The starting design is a 63-residue minibinder, two helices joined by a loop, that lies against Mini-ribonuclease 3 from Bacillales. All structures and outcomes here are computed predictions, not laboratory measurements.

Target sequence: MDMNLLFYPPDKNPALIHPLVLAYVGDAIFELFIRQVVISQPNQRPNYLHRTATRYVSAKAQSKALEQWLPLLTEEEQDVVRRGRNAKSGSIPKNADVLEYRHSTAMECLIGYLHYKGEHARLRELLDMLINK

Starting design: SRKEEVAEMILEEMRRFAAEMNRIIASLKEDGDVSDGDIQKAEDYRDFKVSKYKNTADAVLNQ

A model of the two together, with the target as the first chain:
């Protein structure tokens, strides 16, 4: 499917993929989504676009996105979030909020999971909740 | 090994990302319309993503 970005299906069950590897893919998907949202806005200056995009992709913003999703998640999705939140993170910036960092990883892990599981409508539903609020 | 090759690909991506962010941050510092707070947010975002790359590379190596 052209709207399906799963060009290389995983070689194992998405639930068995390391949470940080899922988050790595989820980060790319989220960045692509946000860049398309930002480009759709009237101001196209590069510095404005960058400042606007970082409003959505910062650790704080991603942590808030997860909090918005949590009451709407299935048990399966909540398990993925827990795996992402609990993943070992030995390199966190000194000035960063550790809980925000872990929640941002959990958020990205869920995106990557839904992508590899082929739940594209569900993924779009969750991503759409974050826009124009 | 394959794990080492993948981890090195991730770290190379990290270095390219950091270089691009540093160019953007330098441009923001030259722009009179950009506040110190906005510059700090860009620096925090760079550091945040760099940490994510490092942790992913470590996970790949230690699987």
């Amino acid at each position: 499917m052209d709207m399906n970005l799963l060009f290389y299906p995983p070689d194992k069950n998405p639930a068995l993929i390391h949470p940080l590897v899922l988050a790595y893919v989820g980060d790319a998907i989220f960045e692509l989504f946000i860049r398309q949202v930002v480009i759709s806005q009237p101001n196209q200056r590069p510095n404005y676009l960058h400042r606007t995009a970082t409003r959505y992709v910062s650790a704080k913003a991603q942590s808030k996105a997860l909090e918005q999703w949590l009451p709407l998640l299935t048990e399966e999705e909540q398990d993925v979030v827990r795996r992402g939140r609990n993943a070992k993170s030995g390199s966190i910036p000194k000035n960063a909020d550790v809980l925000e960092y872990r929640h941002s990883t959990a958020m990205e892990c869920l995106i990557g999971y839904l992508h590899y599981k082929g739940e594209h409508a569900r993924l779009r539903e969750l991503l759409d909740m974050l826009i124009n609020k | 090994s394959r794990k080492e090759e993948v981890a090195e690909m991730i770290l190379e991506e990290m270095r390219r990302f950091a270089a691009e962010m540093n160019r953007i941050i330098a441009s923001l510092k030259e722009d009179g319309d950009v506040s110190d707070g906005d510059i700090q947010k860009a620096e925090d975002y760079r550091d945040f993503k760099v940490s994510k790359y490092k942790n992913t590379a470590d996970a790949v190596l230690n699987q």

The binder's first helix touches target Y24, N47 and H50. Its second helix runs from target R51, past the acidic D27, E31 and E108, to Y101, the S89–P93 loop, H18 and L20. Each step makes replacements in the working design, the best binder so far.

Problem: What does D38E+F48H do in the second helix?

Solution: It is expected to reduce affinity and is dropped. Binder E38 turns a packing contact with target R51 into a salt bridge. Histidine at 48 hydrogen-bonds to target S104 but loses the phenylalanine's packing against S58 and S104, so a polar ring may suit this site poorly.

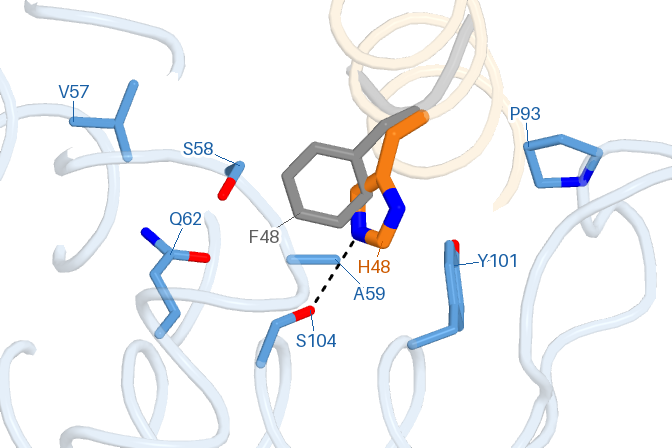
F48H near target A59, Y101 and S104, with the old side chain gray, the new one orange and target residues blue. These views use one predicted model apiece and draw its polar contacts as dashes; the text goes by what most predictions agree on, which may be fewer bonds.

Problem: What about D38E+K41E?

Solution: This pair is expected to enhance affinity and enters the working design. Binder E38 again bridges to target R51, while position 41 has no stable contact before or after. Added negative charge plausibly suits this arginine-bearing stretch of the target, though neither replacement is tested alone.

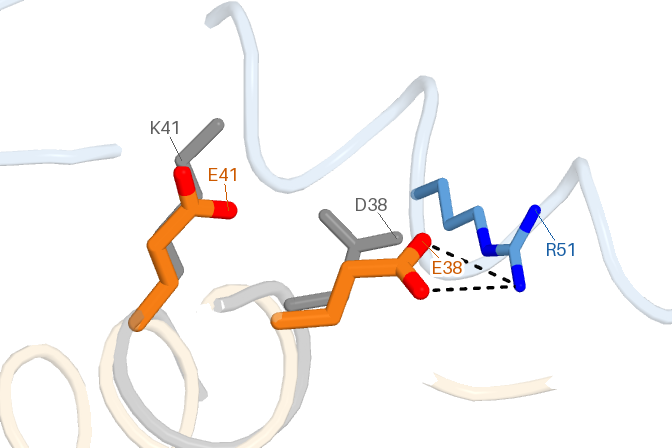
D38E+K41E beside target R51.

Problem: How does V34T+T56V, in the loop and second helix, fare?

Solution: Enhanced affinity is expected, and both replacements are kept. Binder T56 touched only target Y24, whereas valine also reaches L20 and V21, probably a better match for that nonpolar patch. Binder position 34 only grazes target R51 either way.

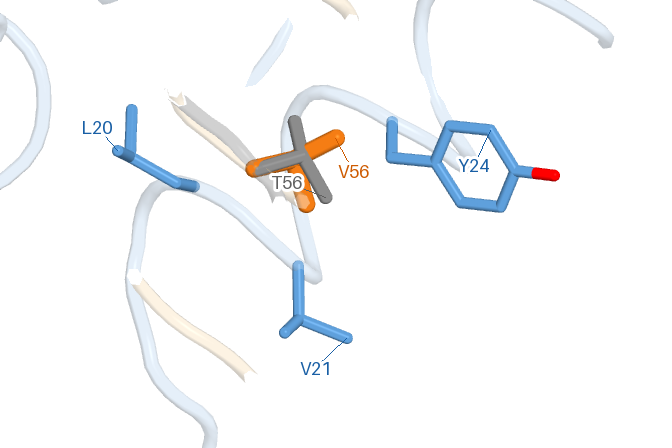
T56V with target L20, V21 and Y24.

Problem: What follows from E38D+A59S?

Solution: The step is expected to reduce affinity sharply and is discarded. Aspartate keeps the salt bridge to target R51, and serine, like alanine, rests against target H18 and L20. The contacts do not explain the loss, although a hydroxyl beside leucine may be costly.

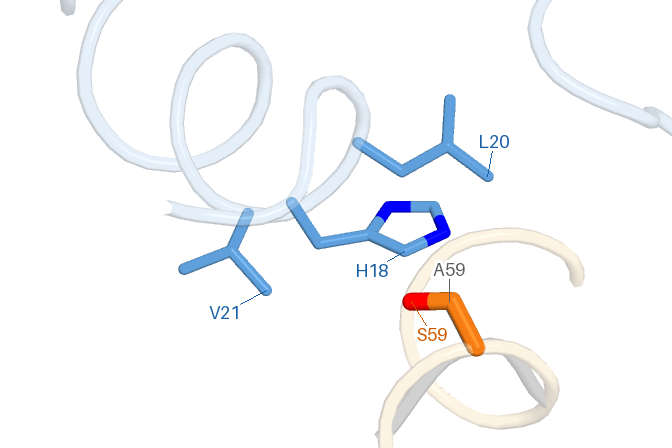
A59S with target H18, L20 and V21.

Problem: What happens with an arginine in each helix, E20R+K54R?

Solution: Predicted affinity falls, so the working design stands. Binder position 20, previously free of stable contacts, now brings a positive charge near target R35, and position 54 loses its packing against target S91. Either could contribute.

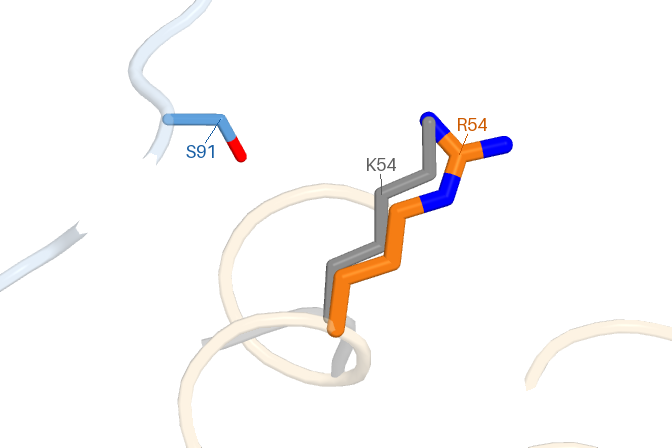
K54R beside target S91.

Problem: How does E13Y+Y53Q compare?

Solution: A large reduction in affinity is expected, and the pair is dropped. Both original residues lie against target Y24, with binder E13 also hydrogen-bonding to it. The new tyrosine only brushes that ring and the glutamine makes no lasting contact, suggesting that enclosing Y24 matters.

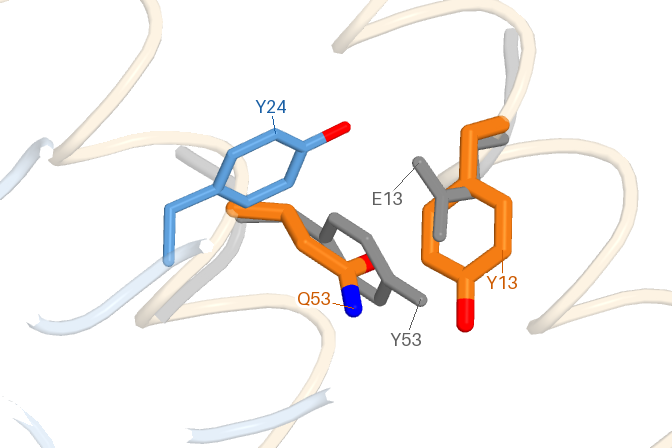
E13Y+Y53Q around target Y24.

Problem: What is the effect of E20V+F48I?

Solution: It is expected to reduce affinity and is not kept. Binder position 20 stays off the interface. Isoleucine at 48 retains target A59 and Y101 and adds A96, but loses S58 and S104, perhaps because its branched shape fits less well than a ring.

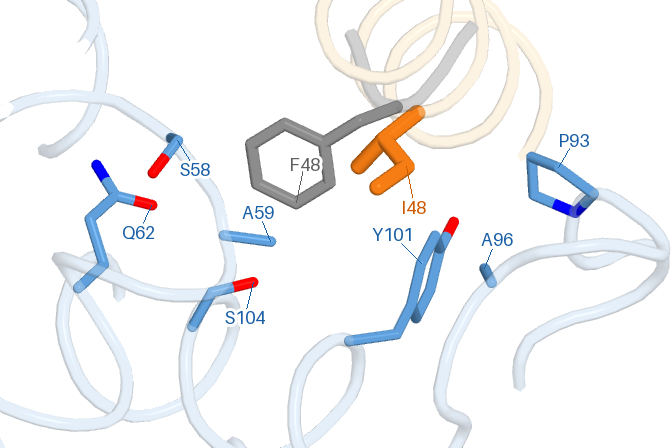
F48I among target S58, A59, A96, Y101 and S104.

Problem: And F48L+Y53F?

Solution: Expected affinity is about unchanged, and the working design stays. Leucine holds target S58, A59 and Y101, while phenylalanine at 53 still meets target Y24. Apparently neither the aromatic ring at 48 nor the hydroxyl at 53 is essential.

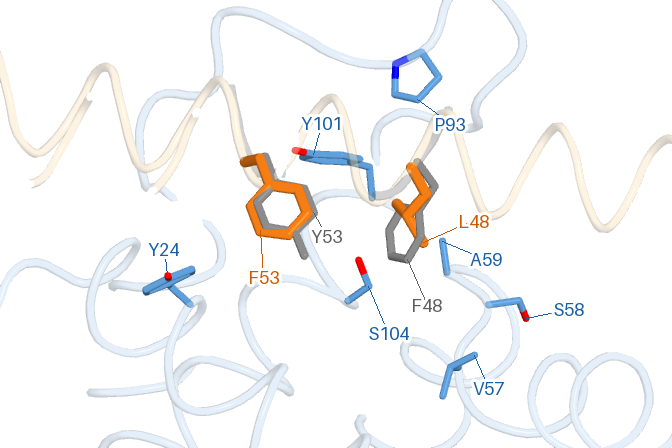
F48L+Y53F with target Y24, S58, A59 and Y101.

Problem: What does Y45E+K49R do midway along the second helix?

Solution: Reduced affinity is expected, so both are set aside. Arginine preserves the lysine's salt bridge to target D27. Glutamate contacts target S58 and the A59 backbone, which may not repay the loss of the tyrosine's packing against T54 and V57.

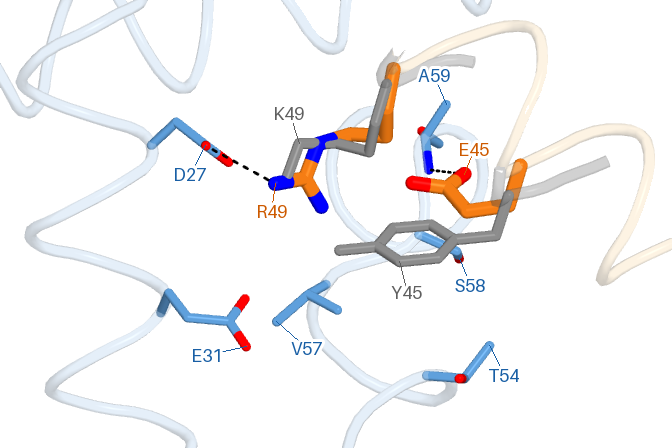
Y45E+K49R with target D27, T54, V57, S58 and A59.

Problem: How does N55Y+V60I fare near the binder's C terminus?

Solution: It is expected to reduce affinity greatly and is rejected. Binder N55 hydrogen-bonded to target Y101 and the G90 and S91 backbone, while V60 only skimmed target V21. The variant cannot be placed reliably, so its contacts are unknown.

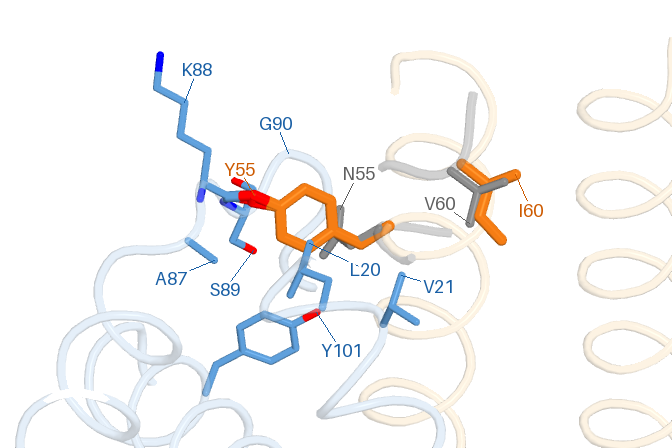
N55Y+V60I near target L20, V21, S89, G90 and Y101.

Problem: What if two acids become amides, E13N+D47N?

Solution: Affinity is expected to drop, and neither is retained. Binder position 47 still touches target P93. The shorter side chain at 13 keeps a hydrogen bond to target Y24 but no longer lies against it, a possible source of the loss.

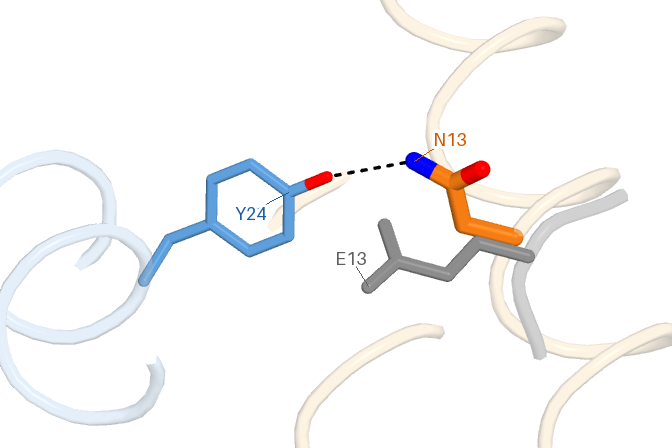
E13N beside target Y24.

Problem: What comes of E38G+K52L?

Solution: A steep fall in affinity is predicted, and the step is discarded. Glycine gives up the salt bridge to target R51. Leucine merely touches target D27, where the lysine bonded to S104, T105 and E108. That polar site probably wants a charged partner, though glycine may also destabilize the helix.

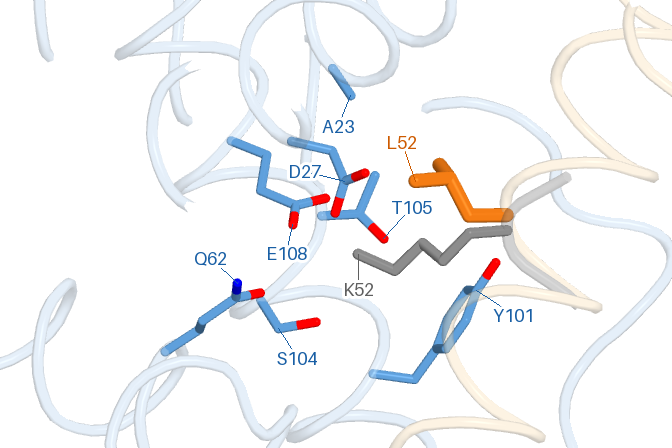
K52L among target D27, Y101, S104, T105 and E108.

Problem: What does E13M+S51R change?

Solution: It is expected to reduce affinity strongly and is dropped. Methionine touches target Y24 without the glutamate's hydrogen bond. Arginine reaches target I92, but position 51 loses its bonds to the target's S91 backbone and Y101. The added packing seems not to compensate.

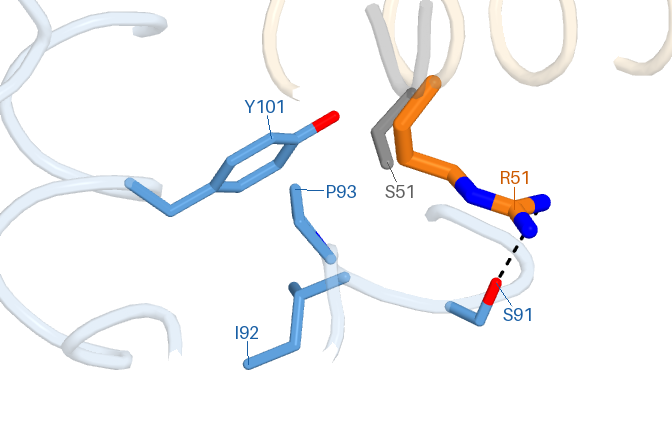
S51R with target S91, I92, P93 and Y101.

Problem: How does D33L+N55Y compare?

Solution: Much lower affinity is expected, leaving the working design unchanged. Binder loop residue D33 had only a glancing contact with target R45, and the variant has no dependable placement. Both steps containing N55Y end this way, suggesting that tyrosine is too bulky for the asparagine's niche.

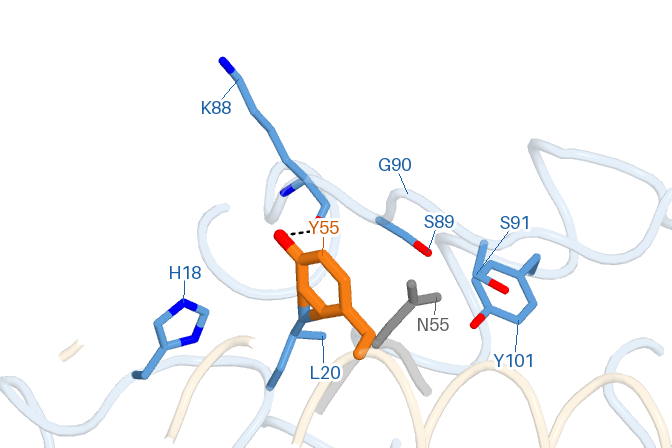
N55Y near target S89, G90, S91 and Y101.

Problem: What results from S51E+Q63T?

Solution: The pair is expected to reduce affinity and is not adopted. Terminal threonine still meets target H18. Glutamate bonds to target S91 and reaches I92 but loses Y101, while binder D47, K54 and N55 lose packing against that target loop. A longer side chain may displace it.

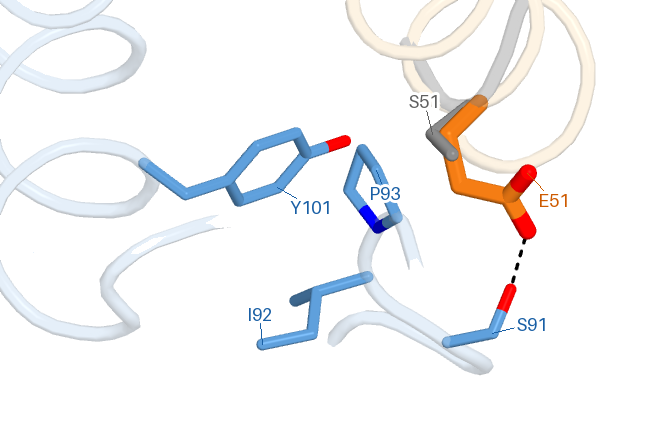
S51E with target S91, I92, P93 and Y101.

Problem: What about a tyrosine in each helix, L28Y+K49Y?

Solution: Predicted affinity is greatly reduced, and both are rejected. Binder position 28 adds target H50 to its contact with R51. Tyrosine at 49 hydrogen-bonds to target D27, Q62 and E108 but forfeits the D27 salt bridge, so charge may matter more here than extra hydrogen bonds.

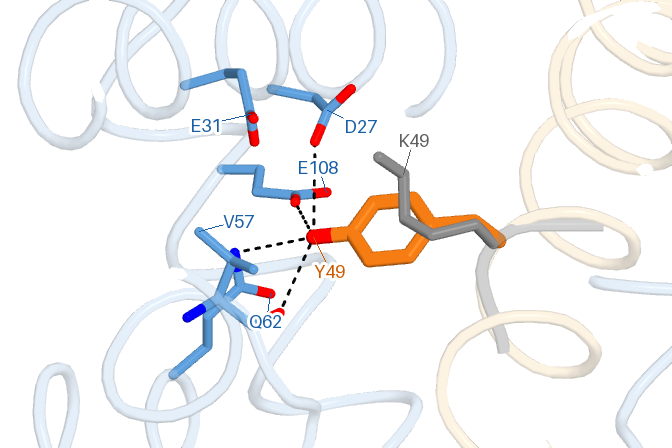
K49Y among target D27, E31, V57, Q62 and E108.

Problem: How does E38L+V60F fare?

Solution: It is expected to reduce affinity markedly and is dropped. Leucine touches target R51 but cannot pair with its charge. Phenylalanine makes fuller contact with target V21, while binder Q63 leaves target H18. Lost charge pairing or added bulk could be responsible.

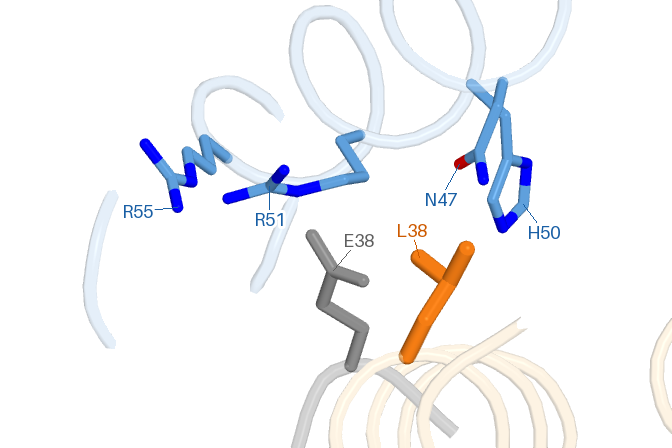
E38L with target N47, H50, R51 and R55.

Problem: What does M21R+I39V do, with one replacement in each helix?

Solution: It is expected to enhance affinity and becomes the working design. Neither position had a stable contact just before this step, and afterward only the arginine grazes target T54. Binder T34 and E38 gain packing against target R51, and binder K49 against target D27. The effect may be indirect, as the contacts give no clear cause.

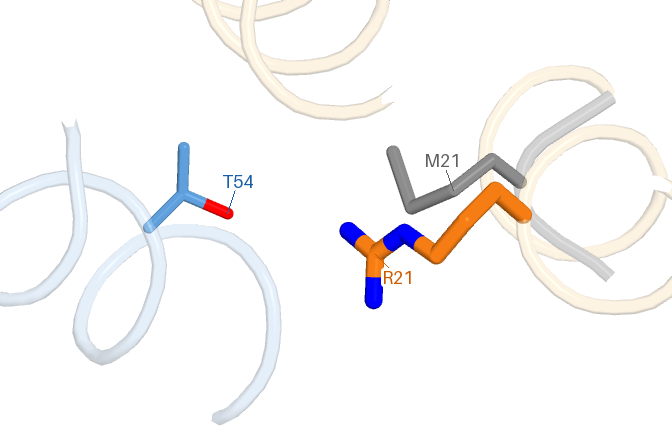
M21R beside target T54.

The best design carries M21R+V34T+D38E+I39V+K41E+T56V and is expected to have greatly enhanced affinity over the start. In its confidently modelled interface, binder E38 and E41 also form salt bridges with target R55.

Final design: SRKEEVAEMILEEMRRFAAERNRIIASLKEDGDTSDGEVQEAEDYRDFKVSKYKNVADAVLNQ

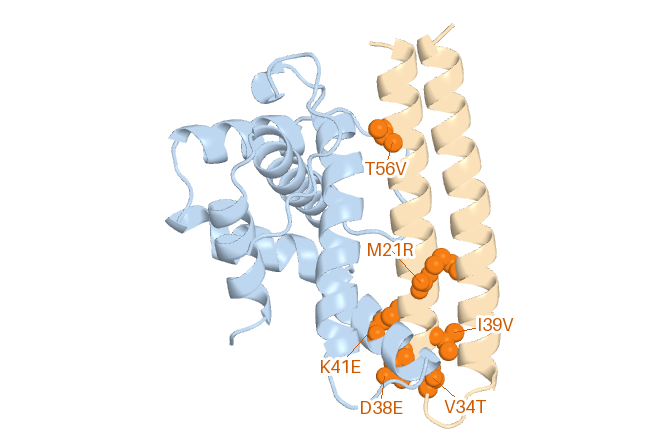
The whole final complex, with the target pale blue, the binder pale orange and side chains that differ from the start as orange spheres.

The predictions favor a binder that complements the target's charges: glutamates at 38 and 41 facing target R51 and R55, and lysines at 49 and 52 facing target D27, E31 and E108. Around target L20, V21 and Y24, they favor valine at binder position 56, alanine at 59, an aromatic ring at 53 and a glutamate at 13 that both packs and hydrogen-bonds. The middle of the second helix does best with tyrosine at 45 and phenylalanine or leucine at 48, and the target's S89–P93 loop with the binder's compact, polar S51 and N55.

Because replacements come in pairs, these individual preferences remain inferences. The predictions argue against bulky side chains at binder positions 51 and 55, neutral ones at 38, 49 and 52, and loosening the hold on target Y24.